Interviewer: How does a small helical binder grip a site made mostly of loops and strands, where greasy side chains lie among charges and exposed backbone? The target is an SMI1/KNR4 family protein from Chitinophagaceae.

Target sequence: MGLEILKSNINRLIDYWKEQGLAITPNSLRSIDAFESKKHIHLPDDFKEYFSMVNGMSSYYPNDIDNEGFLFYPLEELVTLQEEFSTEVVVDCNSCILIFAEYMHKSWWYGIRLNNISGTYEIGIIPDKERFKSITTSLSTFIDLYLQNASALYQYE

Starting binder, 63 residues: GVEEILERMAELAEEYPDLSEEEKAEYAEEFDELVEAFQDLPPEDKFEYVRIFWEIVKVMMSN

Here is the predicted structure of the unmutated complex.
């Protein structure tokens, strides 16, 4: 596994979005640091690499959503599960769920569940405010599944 | 059900461009309530309809 496979998959992602006319802009290290400070979290290194190469889909909805209905949020628009659903749930200091994409105008979401103790994470589907179903533990693998439109993206049970 | 939600959303989106600013505010409020109603459905109820939902939202937001 490694940085080279991740970079290769990110470049495939960028090409896929460019072919659809999506405007892609990388983020700065300063912006990434500011986000981490504001949210009091540490993004995994592969997500930092991703955002340094492409800052999600950074144009106005609805013109800047992909042909399959995915909207990958720019870094500055990432929100926690609590923020998105406006719940009064006490934030678990040992883990959090950070939403980084939506499908078909918030019909459901995709998020990262961060483990603050181990520093590991999982990427999963959030079909509603009460569920998180893990898909993979690797951003590189998630990108590959997304580019294939794999059935795993839609399995919420 | 789901189809009634989508039918009313489509109706609101079709009429929206011809309204006064005050009428637009009322229609936008009802539309947003219907959007939330769809979004709150279980995924098994939404799965076959998400693209139709998305197309209607795009029509409304393009106005």
């Amino acid at each position: 596994m490694g940085l080279e496979i991740l970079k290769s998959n990110i470049n495939r992602l960028i090409d896929y979005w460019k072919e659809q006319g999506l405007a892609i802009t990388p983020n700065s290290l300063r912006s990434i640091d500011a986000f981490e400070s504001k949210k009091h979290i540490h993004l995994p290194d592969d997500f930092k690499e991703y955002f340094s190469m492409v800052n999600g889909m950074s144009s106005y909805y609805p013109n800047d959503i992909d042909n399959e209905g995915f909207l990958f949020y720019p870094l500055e628009e990432l929100v926690t599960l609590q923020e998105e659903f406006s719940t009064e749930v006490v934030v678990d200091c040992n883990s959090c769920i950070l939403i980084f994409a939506e499908y078909m105008h918030k019909s459901w979401w995709y998020g990262i569940r961060l483990n603050n103790i181990s520093g590991t994470y999982e990427i999963g589907i959030i079909p509603d405010k009460e569920r998180f179903k893990s898909i993979t533990t690797s951003l590189s693998t998630f990108i590959d599944l997304y580019l294939q439109n794999a059935s795993a993206l839609y399995q919420y049970e | 059900g789901v189809e009634e939600i989508l039918e009313r959303m489509a109706e609101l989106a079709e009429e929206y461009p011809d309204l006064s600013e005050e009428e637009k505010a009322e229609y936008a409020e009802e539309f947003d309530e219907l959007v939330e109603a769809f979004q709150d459905l279980p995924p098994e109820d939404k799965f076959e309809y998400v693209r139709i939902f998305w197309e209607i939202v795009k029509v409304m937001m393009s106005n």

Designer: It has to cover the nonpolar patches while giving polar groups partners to replace the water they lose. Every structure and outcome here comes from a prediction, not a measurement.

Interviewer: Assess whether Q39E in the binder damages predicted binding.

Designer: It does; predicted binding suffers badly. Q39, on the binder's second helix, hydrogen bonds to the backbone of target H105 and rests against K106. Glutamate still bonds to H105, but leaves K106, and the binder sits differently. It adds a charge and cannot donate a hydrogen bond as an amide can, which may explain the loss.

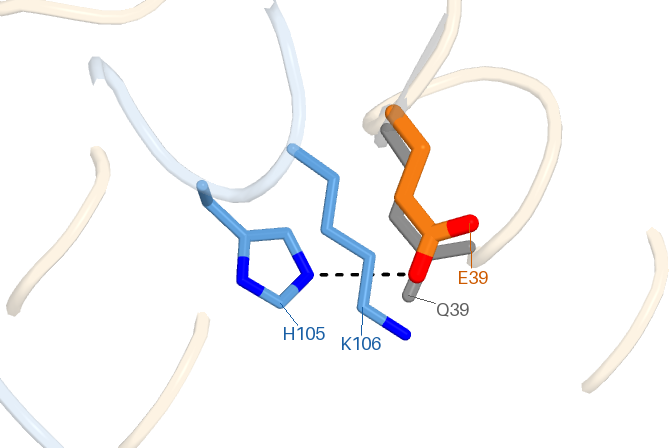
Q39E near target H105 and K106, with the old binder laid onto the new pose; the old side chain is gray, the new one orange and target residues blue. Only one of the repeated predictions is pictured each time, with dashes for its possible hydrogen bonds; only those that persist from model to model count as bonds in the text.

Interviewer: If the binder carried F38L, would its modelled binding get stronger?

Designer: No, it is predicted to weaken sharply, and no reliable pose emerges. F38 only grazes target S107, which explains little. Its ring may instead support the binder's own helix packing.

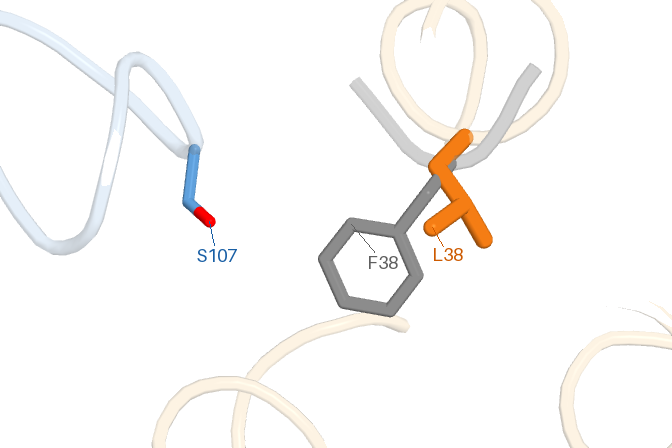
F38L near target S107, with the variant laid onto the earlier pose.

Interviewer: Imagine a variant that differs only by E44A+W54Y. How would its predicted affinity compare?

Designer: Higher in the prediction, so it becomes the incumbent. Both changes lie on the third helix. E44 sits near target E157, and alanine removes that like-charge pairing while just brushing Y156. Tyrosine at 54 covers the same target residues as tryptophan: I65, G69 and M104. Elsewhere, binder K46 gains a hydrogen bond to the backbone of target P127, while binder M61 leaves target Y61. Relieved repulsion is plausible, but neither change can be credited alone.

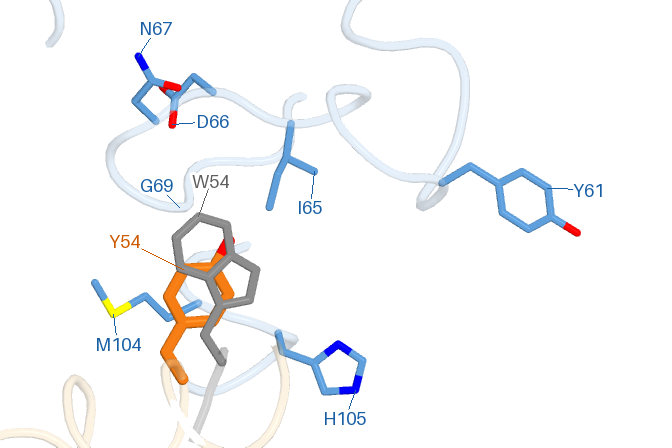
W54Y among target Y61, I65, G69, M104 and H105.

Interviewer: P43K: good idea or bad idea for predicted binding?

Designer: Bad idea; predicted binding drops steeply, leaving no dependable pose. The binder's P43 nestles against target P127, D128, R131 and Y156. A long, charged lysine probably fits poorly there, especially beside R131, and gives up proline's rigidity near the start of the helix.

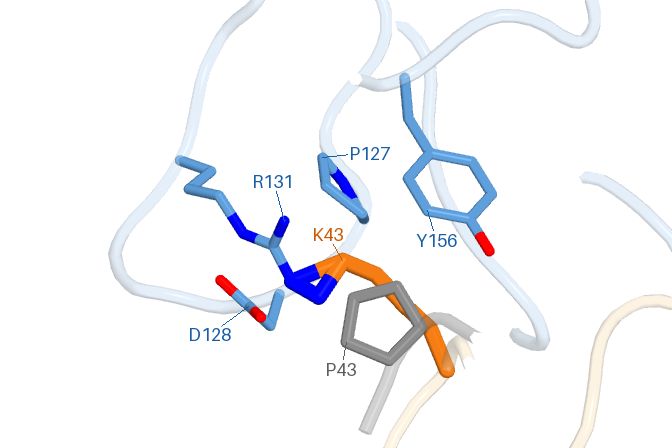
P43K beside target P127, D128, R131 and Y156.

Interviewer: Does Y54V weaken or strengthen modelled binding?

Designer: It weakens it greatly in the model, which finds no convincing pose. Tryptophan and tyrosine both spread a ring over target I65, G69 and M104. Valine is likely too short to cover that patch, and is less comfortable in a helix.

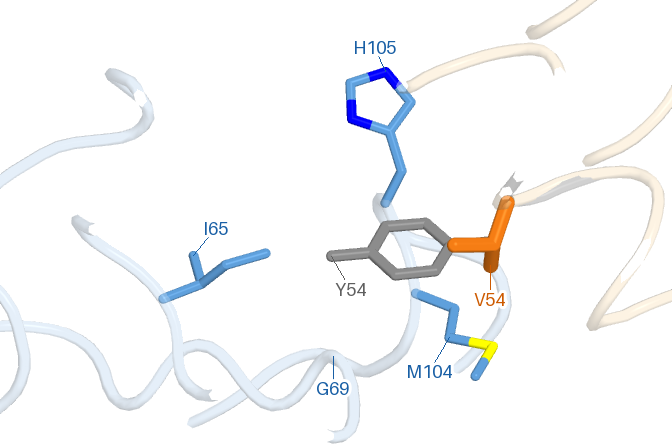
Y54V near target I65, G69, M104 and H105, with the variant laid onto the earlier pose.

Interviewer: Assess whether Q39S+V50Y harms predicted binding.

Designer: It does, heavily, and the predicted pose changes. Serine hydrogen bonds to target H105 but loses K106. Binder V50 sits against target Y103, M104 and W108, whereas tyrosine lies on I65, G69 and M104 and bonds to the backbone of N67. The ring may be too large for valine's spot, though either change could be responsible.

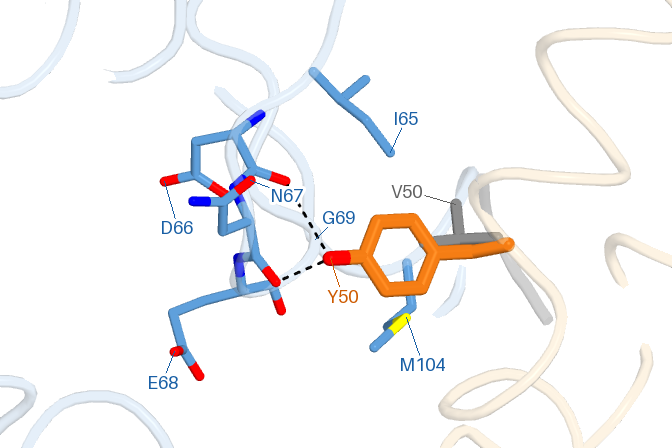
V50Y near target I65, N67, G69 and M104, with the old binder laid onto the new pose.

Interviewer: With Q39D, would the binder be expected to hold more tightly?

Designer: No, its predicted hold is far weaker. Aspartate bonds to target H105 but loses K106, again in a different pose. All three replacements at 39 keep some bond to H105, so that alone seems insufficient. Glutamine's reach and neutral amide together may be what counts.

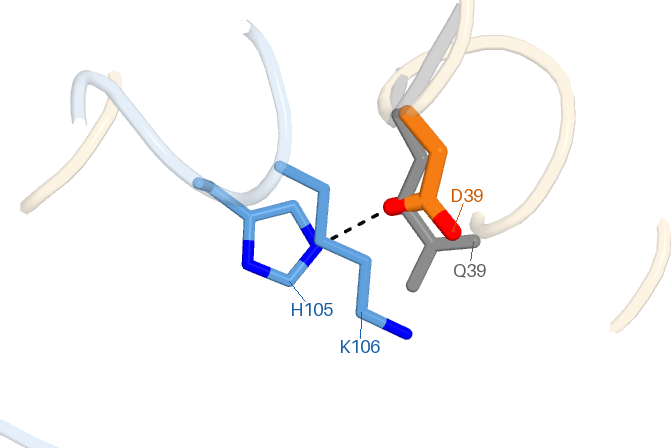
Q39D near target H105 and K106, with the old binder laid onto the new pose.

Interviewer: Picture the incumbent with only F53Q changed. Where does its computed affinity land?

Designer: Much lower, by the prediction. The binder's F53 lies against target H105, and glutamine trades that packing for a hydrogen bond to the H105 backbone. Meanwhile binder Q39 loses its own bond to that backbone, and binder F47 leaves target I125. The new polar contact apparently cannot make up for the ring and the disturbed neighbors.

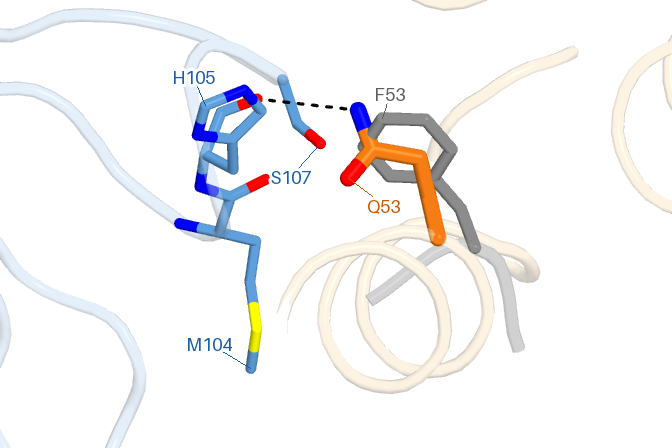
F53Q beside target M104, H105 and S107.

Interviewer: Is V35I+M61K a good or bad idea in the model?

Designer: Bad; predicted binding falls a long way. Valine and isoleucine at 35 both just skim target H105. M61 has no consistent target contact in the incumbent, and lysine only brushes H105. Yet binder F47 loses target I125, and binder Y54 loses G69. The effect looks indirect, and I cannot assign it to either change.

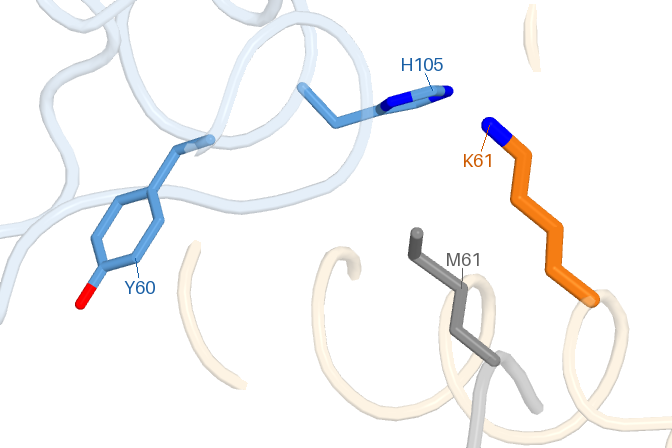
M61K near target Y60 and H105.

Interviewer: Is V50W predicted to weaken or strengthen binding?

Designer: To weaken it severely, with no trustworthy pose. Valine fits against target Y103, M104 and W108, and tryptophan probably overfills that space. This agrees with the tyrosine variant, but here position 50 is the only one changed.

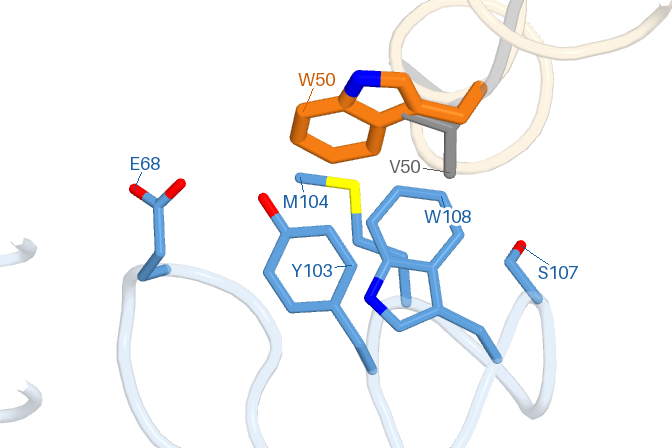
V50W near target E68, Y103, M104, S107 and W108, with the variant laid onto the earlier pose.

Interviewer: Assess whether V35A+F53L hurts modelled binding.

Designer: It does; modelled binding suffers greatly, and the binder has no clear placement. Alanine trims a side chain at the fringe of target H105, while leucine removes the ring lying against it. With F53Q, this suggests that H105 favors an aromatic partner, though V35A may share the blame.

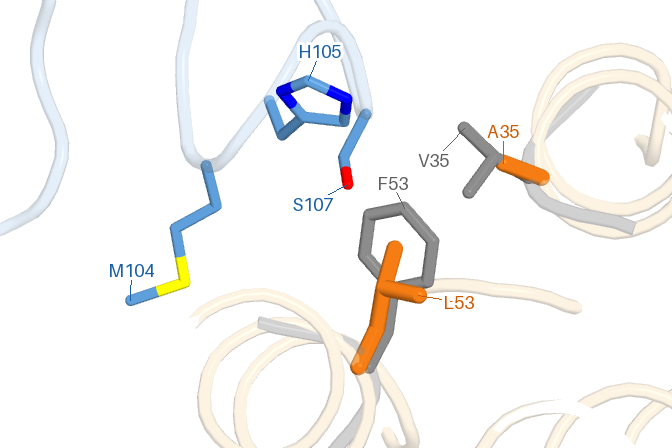
F53L and V35A near target M104, H105 and S107, with the variant laid onto the earlier pose.

Interviewer: If the binder carried F47W, would predicted binding get stronger?

Designer: No, it is expected to weaken. The incumbent's F47 touches target W108, I125, Y154 and Y156, while tryptophan keeps only W108 and Y154. Binder K46 also loses its bond to the target's P127 backbone. Farther along, binder K58 and M61 pick up target P62 and Y61, so the larger ring may be tilting the helix.

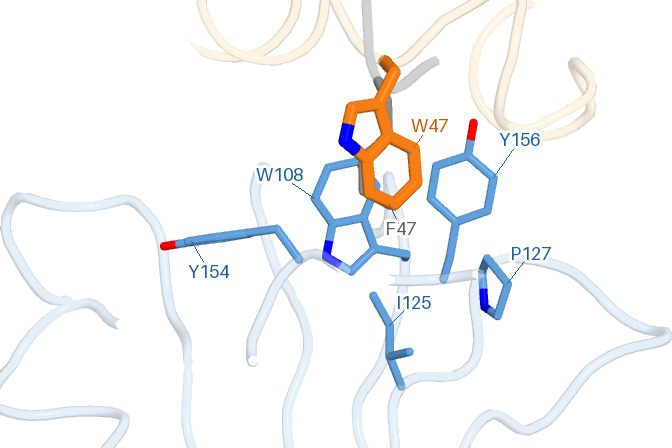
F47W among target W108, I125, P127, Y154 and Y156.

Interviewer: Imagine changing nothing but I56L. How would the expected affinity compare?

Designer: Predicted affinity is higher, and this variant becomes the incumbent, keeping E44A+W54Y. Neither side chain at 56 makes a lasting target contact, so the contacts do not explain it. Leucine generally suits helices better than isoleucine and may steady the third helix.

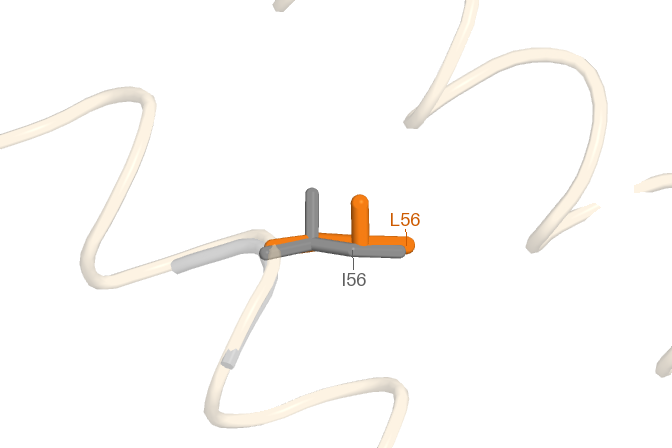
I56L, with no target residue close enough to draw.

Interviewer: S62G: good or bad for computed binding?

Designer: Neither, really. Predicted binding holds steady, and the incumbent keeps its serine. Position 62 is next to the binder's end and engages the target with neither residue, so glycine's flexibility probably costs little.

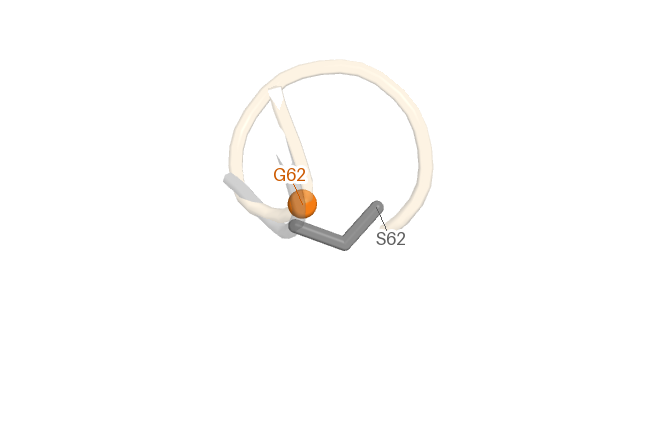
S62G, with no target residue close enough to draw.

Interviewer: Does A37Q+V59E weaken or strengthen binding in the prediction?

Designer: It weakens predicted binding. Neither position has a regular target contact, before or after. Even so, binder K46 loses its packing on target S107 and its bond to P127, and binder F47 loses I125. One or both polar replacements may shift how the helices sit.

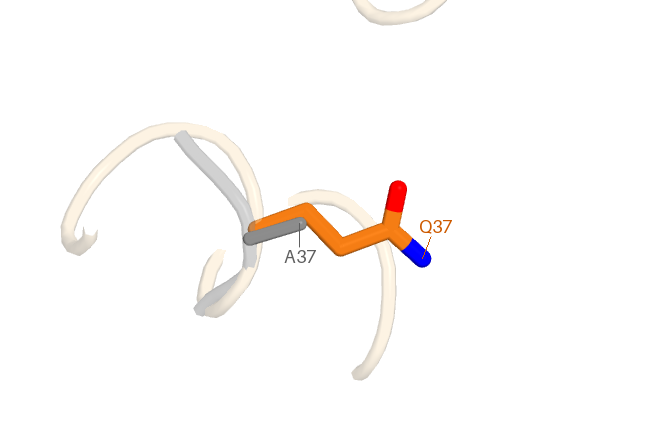
A37Q, with no target residue close enough to draw.

Interviewer: Assess whether K46S damages predicted binding.

Designer: It does, drastically, and no credible pose is predicted. The binder's K46 lies along target S107 and hydrogen bonds to the backbones of both S107 and P127. Serine is presumably too short to bridge them.

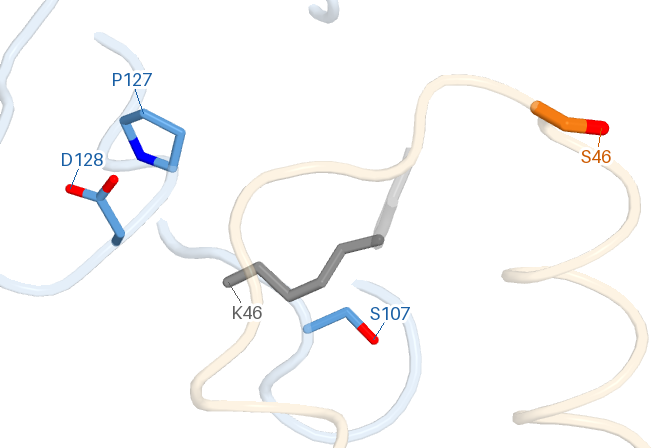
K46S near target S107, P127 and D128, with the variant laid onto the earlier pose.

Interviewer: Which design comes out best overall?

Designer: The one carrying E44A+W54Y+I56L. It is predicted to bind far better than the start, with a confidently modelled interface.

Its sequence is: GVEEILERMAELAEEYPDLSEEEKAEYAEEFDELVEAFQDLPPADKFEYVRIFYELVKVMMSN

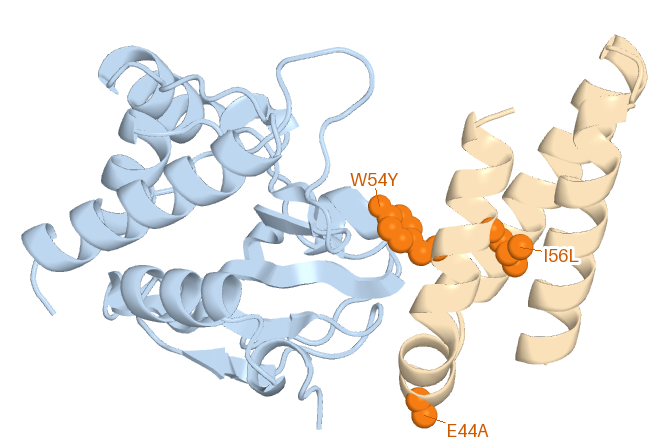
The final complex, with the target pale blue, the binder pale orange and side chains that differ from the start as orange spheres.

Interviewer: So what does this target want from a binder?

Designer: The predictions favor one helix carrying closely sized nonpolar side chains: proline at 43 against target P127 and Y156, phenylalanine at 47 against W108, I125 and Y154, and a small valine at 50 against Y103, M104 and W108. They also favor aromatic rings at 53, against target H105, and at 54, over G69 and M104.

Around these, they favor long polar side chains that reach the target's backbone: glutamine at 39 for H105, and lysine at 46 for S107 and P127. The final model also pairs binder D40 with target K129 and binder R51 with target E68, though no variant tests those salt bridges. Leucine is preferred at 56, away from the interface, and alanine at 44 is supported only together with tyrosine at 54.

The predictions argue against acids at 39, lysine at 43, larger rings at 47 or 50, short side chains at 46 or 54, and losing the ring at 53. Positions with little target contact need care too, since changes there can unsettle the modelled interface.